The target is a beta-propeller domain-containing protein from Streptosporangium fragile, possibly one domain of it: DPHAFLYWAKTGTAVLPLTTRSDTEHAGGALVLKIDDFTITKTGTIAHPEFTFKQPRNTYSGPSSIVPDIRRSIVIGDSLWTVSDFGLKVSDMNTLADQAWIPFPETP

The starting binder is a nanobody, numbered sequentially along its chain: DVQLVESGGGLVQAGGSLGLSCAASGTDLGYDAVGWYRQAPGKQREMVATSIPRRITYYADSAKGRFTISRDNAKNTVYLQMNSLKPEDTAVYYCNYQKPKMSGGTDDYWGQGTQVTVSS

All structures and effects on binding described here are computed from a model's assessment of the interface, and none is measured.

The mutant Y31S/R54V/Y59L is predicted to diminish binding sharply. In the starting binder, Tyr31 rests against target Pro103, Phe104 and Pro105, while Arg54 forms a salt bridge with target Asp85 and leans on Phe86. Binder Tyr59 only grazes the target. The mutant has no reliable placement, plausibly because serine and valine give up both aromatic surface and the charge pair.

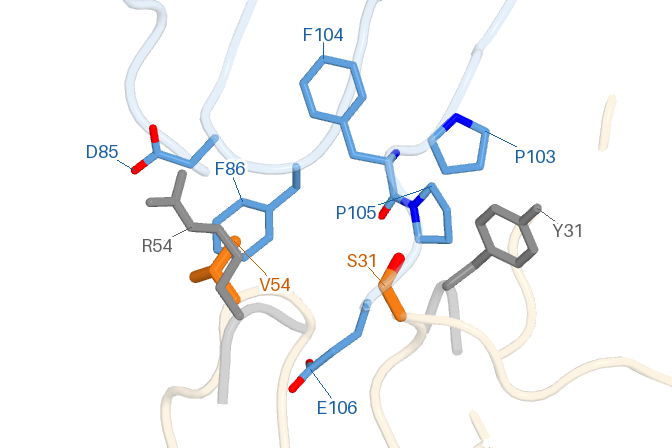
R54V and Y31S near target Asp85, Phe86 and Pro103, with old side chains gray, new ones orange and target residues blue. These views use one predicted model apiece and draw its polar contacts as dashes; some don't hold up in repeat predictions, and the text doesn't count them.

G30D/Y31K/S103D also underperforms badly in silico. Binder Gly30 originally shares a backbone hydrogen bond with target Glu106, and Ser103 lies at the edge of target Asp98. No convincing complex emerges for the mutant. Both new aspartates could meet like charges, and lysine may poorly replace the tyrosine ring.

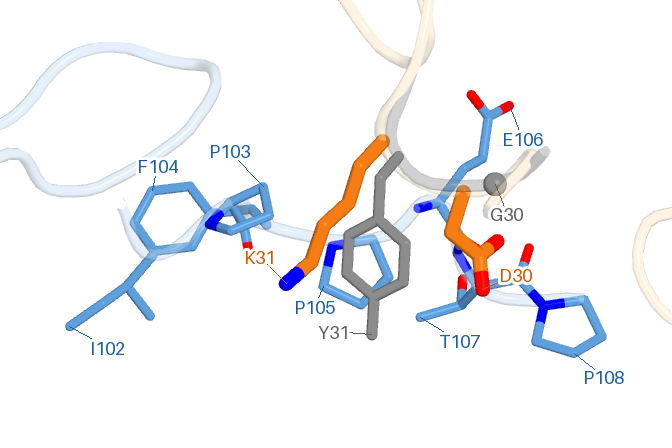
Y31K and G30D beside the target stretch from Ile102 to Pro108.

With P100T, computed binding goes up. In the binder's CDR3, proline touches target Pro49, whereas threonine reaches both Pro49 and Phe51. The added packing or a freer backbone may outweigh the loss of the bond between binder Gly30 and target Glu106. This mutant becomes the parent sequence, on which further mutations are made.

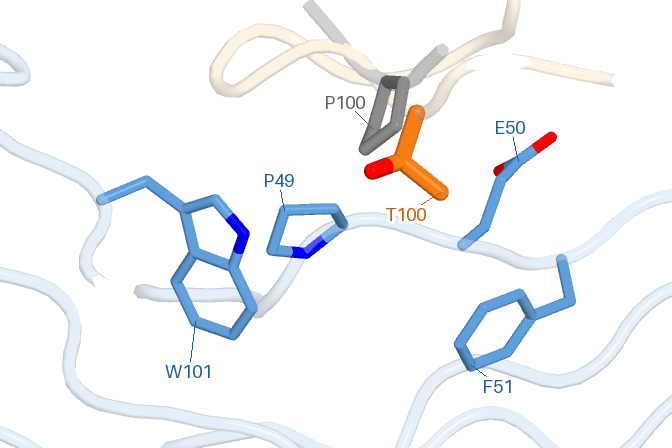
P100T with target Pro49, Glu50, Phe51 and Trp101.

P53W/Y58N/Y59F is expected to be a far weaker binder than the parent sequence. In CDR2, Pro53 nestles against target Phe51 and Phe86, and Tyr58 spans target Phe53, Tyr60, Pro63 and Ile66. The mutant's position is uncertain, but tryptophan could crowd the first patch while asparagine leaves the second poorly covered.

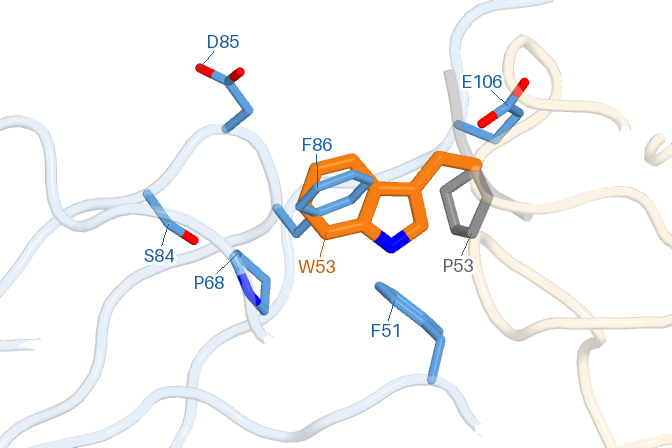
P53W among target Phe51, Asp85 and Phe86.

Computed binding drops steeply with D32P/M102A/D108Y. Binder Met102 lies across target Asp98, Ala100 and Trp101, Asp108 pairs with target Lys54, and Asp32 just brushes target Phe51. The mutant finds no dependable fit. Reduced packing, a missing charge and a stiffened CDR1 are all possible causes.

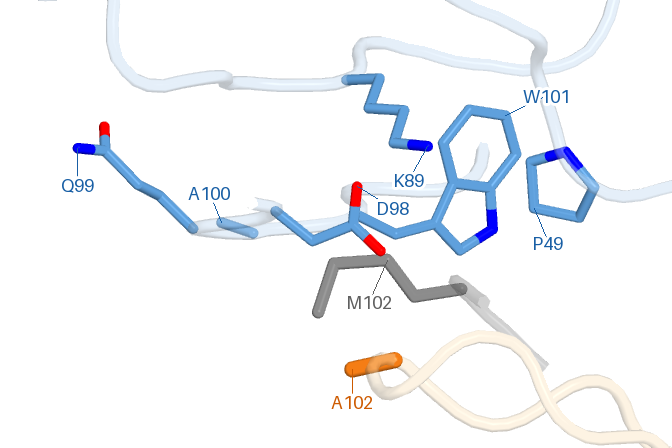
M102A near target Lys89, Asp98, Ala100 and Trp101.

T100A/M102I outperforms the parent sequence in silico. Binder Ala100 keeps the contact with target Pro49 but lets go of Phe51. Ile102 preserves methionine's contacts, including a backbone hydrogen bond to target Lys89, and also packs against that lysine. Nearby, the backbone of binder Gly105 gains a hydrogen bond to target Glu50. A branched hydrophobic residue may seat the loop better, although neither mutation is tested alone. Both are carried forward.

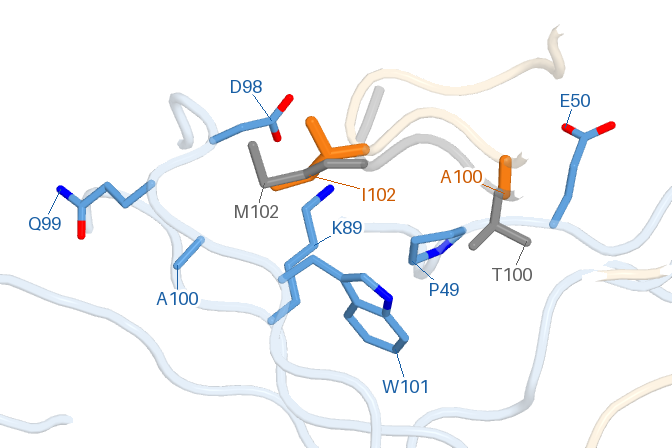
M102I and T100A with target Pro49, Lys89 and Trp101.

I102P/S103V is expected to hurt binding severely. It replaces the isoleucine lying against target Lys89 and Trp101, together with a serine that hardly meets the target, and leaves no trustworthy bound arrangement. Proline probably covers less of this surface and constrains the loop.

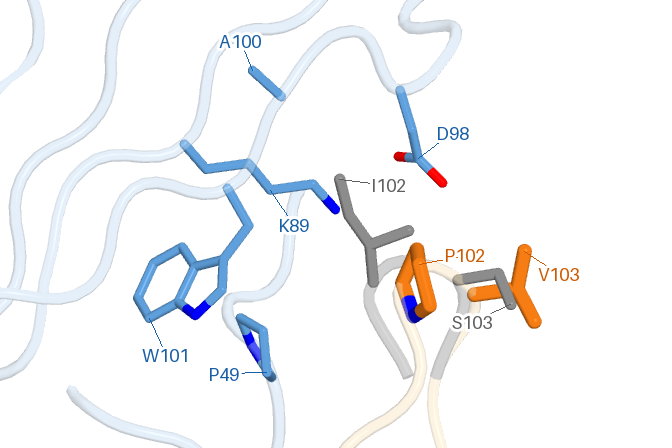
I102P and S103V beside target Lys89, Asp98 and Trp101.

P53N alone sends computed binding far down. The binder's proline ring contacts target Phe51 and Phe86, whereas the asparagine mutant cannot be placed with confidence. This suggests that the aromatic pair favors a compact nonpolar partner, or that CDR2 depends on proline for its shape.

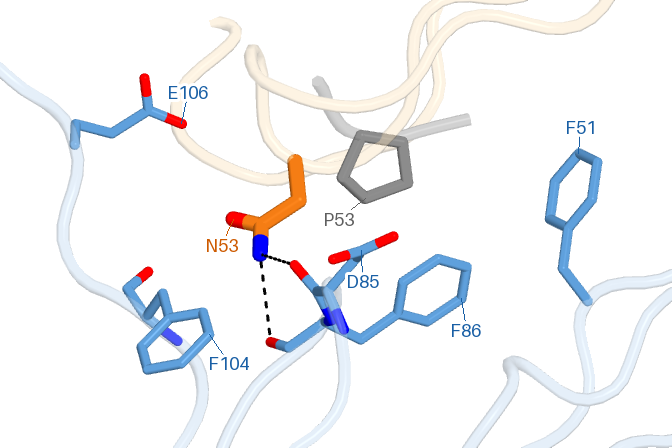
P53N next to target Phe51 and Phe86.

Y31D/P53I/G105F underperforms by a wide margin in silico. In the parent sequence, Tyr31 meets target Pro103, Pro53 meets the target's phenylalanine pair, and Gly105 bonds to target Glu50. The mutant has no settled orientation. Hydrophobicity alone may be insufficient at binder position 53, though losing the tyrosine ring or glycine's flexibility could equally be responsible.

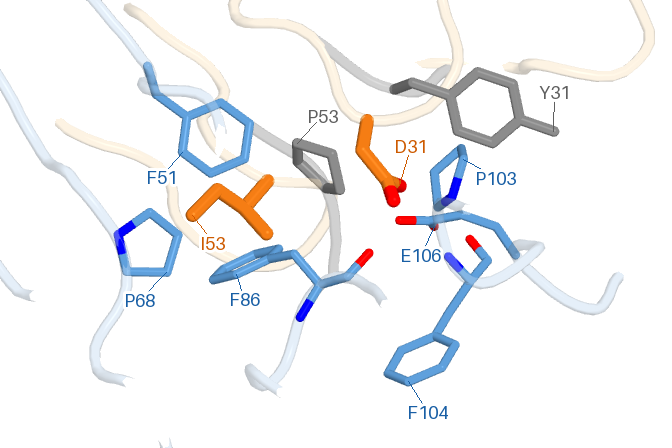
P53I and Y31D near target Phe51, Phe86 and Pro103.

G30Q/Y59S/K101R is predicted to boost binding. Binder Gly30 by now only skims target Glu106, but Gln30 hydrogen-bonds to its backbone. Binder positions 59 and 101 remain marginal neighbors of target Tyr60 and Pro49, respectively. The new bond is a plausible explanation, though its contribution is not isolated. All three mutations join the parent sequence.

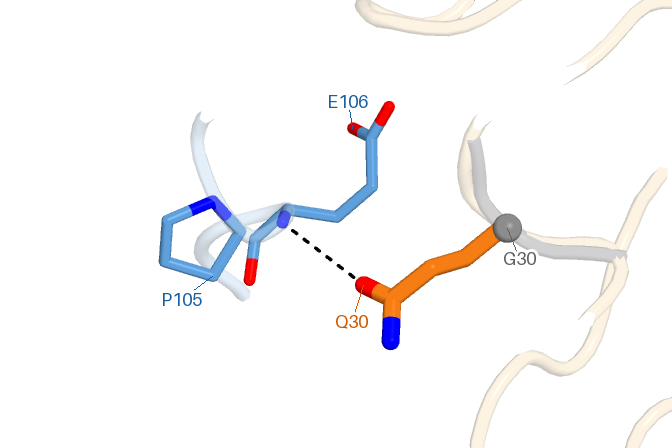
G30Q alongside target Pro105 and Glu106.

I102K is expected to make a much weaker binder. Isoleucine fits against target Lys89, Asp98, Ala100 and Trp101, while the lysine mutant yields no reliable complex. Despite the nearby aspartate, the site appears to favor nonpolar packing, and a positive charge may be repelled by target Lys89.

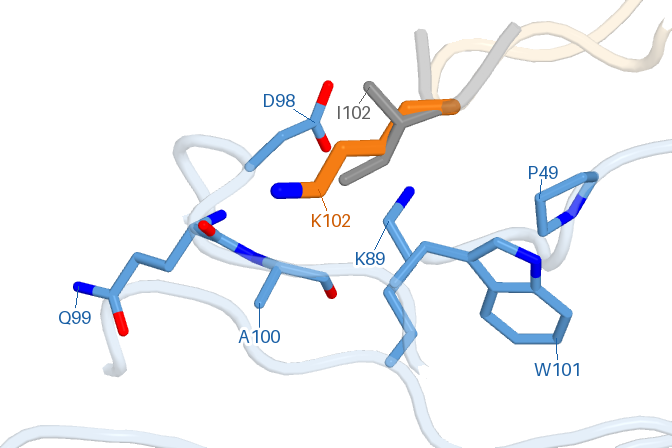
I102K among target Lys89, Asp98, Ala100 and Trp101.

With T50L/P53L/R54K, computed binding falls greatly. The nanobody adopts a different pose, in which its residue 50 leaves target Phe53 for Ile76 and Trp81. Binder Leu53 and Lys54 make no consistent contact, so the grip on target Phe51, Asp85 and Phe86 is gone. Conserving charge seems insufficient when CDR2 changes shape this much.

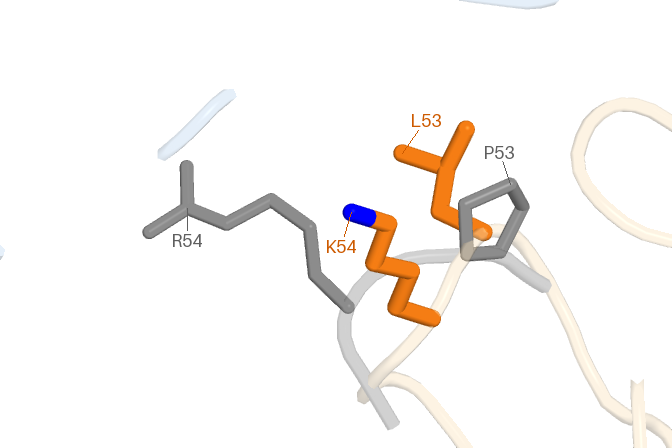
P53L and R54K, with the old binder superimposed on the new and no target residues drawn.

Y31R/I102K is predicted to diminish binding heavily. Positive charges replace both the ring against target Pro103 and the hydrocarbon against target Lys89 and Trp101, and the bound geometry becomes uncertain. Because I102K alone already carries a large predicted penalty, little can be inferred about binder Arg31.

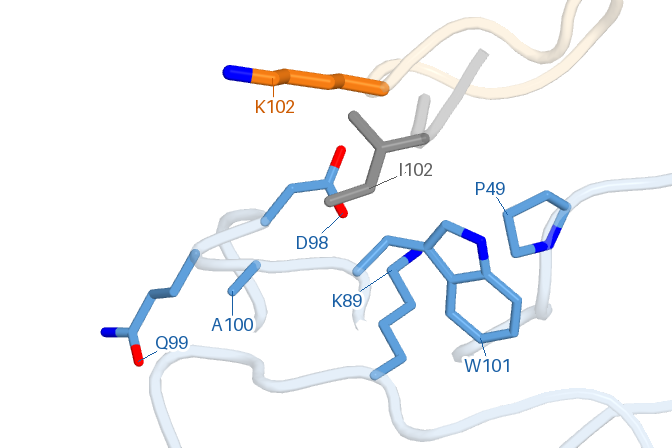
I102K with target Lys89, Asp98 and Trp101.

In silico, A33P/S59G/D108G strongly underperforms the parent sequence. Binder Ala33 abuts target Phe51, Ser59 grazes target Tyr60, and Asp108 forms the salt bridge with target Lys54. No clear binding mode remains. Glycine cannot supply that charge pair, and proline may distort CDR1, but these effects cannot be separated.

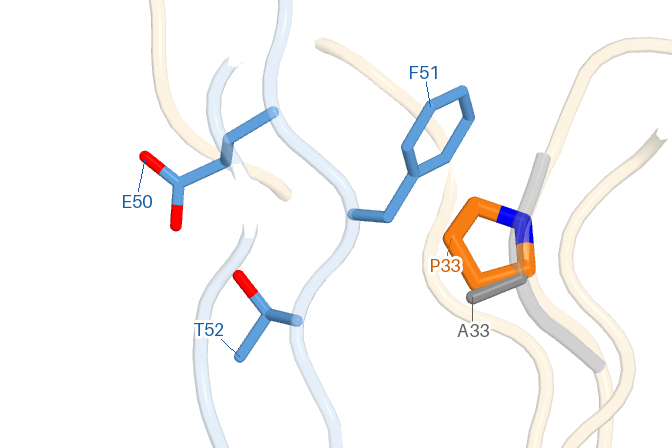
A33P beside target Glu50, Phe51 and Thr52.

T50L/I102P/S103L is expected to hurt binding greatly. Binder Leu50 still touches target Phe53, and Leu103 reaches target Gln99. Pro102 makes a backbone hydrogen bond with target Trp101 but gives up isoleucine's packing and the bond to target Lys89. Binder Glu46 and Gly105 also lose their hydrogen bonds to the target. Extra CDR1 packing on target Phe104 and Pro105 apparently does not compensate.

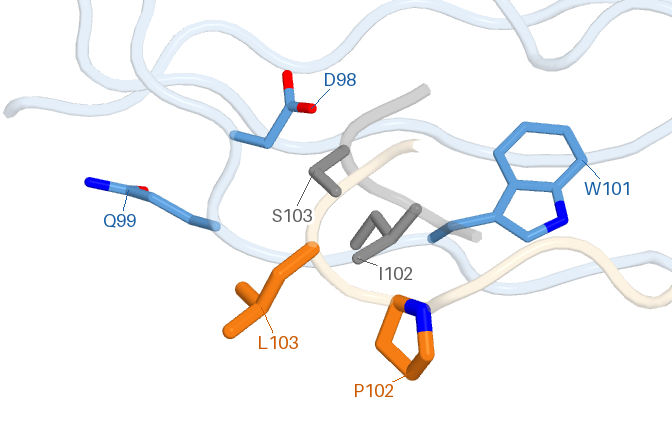
I102P and S103L near target Asp98, Gln99 and Trp101.

Computed binding goes down with T106L/D108N. Binder residue 106 shifts from target Glu50 to Thr52, and neutral Asn108 loses aspartate's salt bridge to target Lys54. Binder Tyr37 also releases that lysine, although other framework residues gain contacts with target Gln55 and Pro56. The loosened hold on the lysine is a likely cause, but the leucine may contribute.

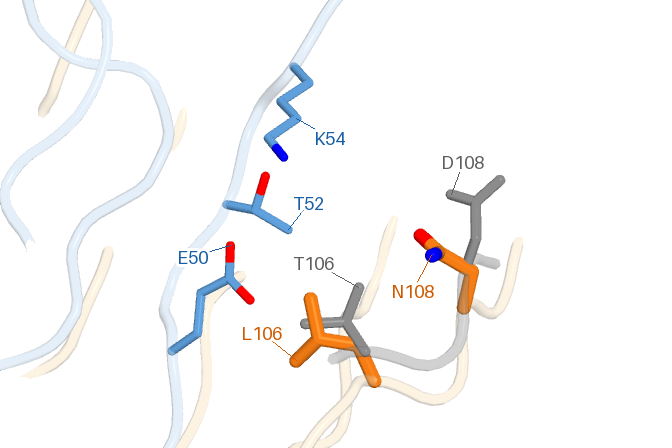
T106L and D108N with target Glu50, Thr52 and Lys54.

The best design carries G30Q/Y59S/P100A/K101R/M102I, has a confidently modelled interface and is expected to be a far stronger binder than the start: DVQLVESGGGLVQAGGSLGLSCAASGTDLQYDAVGWYRQAPGKQREMVATSIPRRITYSADSAKGRFTISRDNAKNTVYLQMNSLKPEDTAVYYCNYQKARISGGTDDYWGQGTQVTVSS

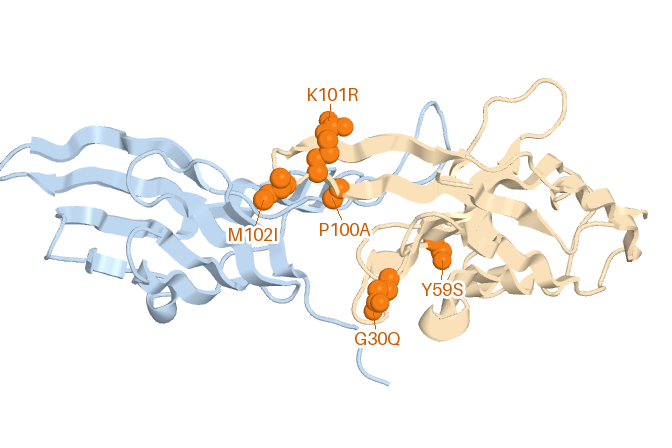
The whole final complex, with the target pale blue, the binder pale orange and side chains that differ from the start as orange spheres.

The predictions favor a binder that covers this target's aromatic surfaces with closely fitting side chains. Binder Ala33, Ile52 and especially Pro53 meet target Phe51, with Pro53 also touching Phe86, while binder Met47, Thr50 and Tyr58 gather around target Phe53. Binder position 102 suits a substantial hydrophobic residue, such as isoleucine, against target Lys89 and Trp101. Position 100 accepts a small threonine or alanine beside target Pro49.

Around this core, the favored design keeps two salt bridges, from binder Arg54 to target Asp85 and from binder Asp108 to target Lys54. It also places Tyr31 on target Pro103 and Gln30 at the backbone of target Glu106, although support for these four positions comes only from combined mutations. The clearest changes to avoid are asparagine at binder position 53 and lysine at 102, each sharply unfavorable in silico on its own. Every mutant with another replacement for Pro53, proline at 102 or no acid at 108 is also predicted to bind more weakly.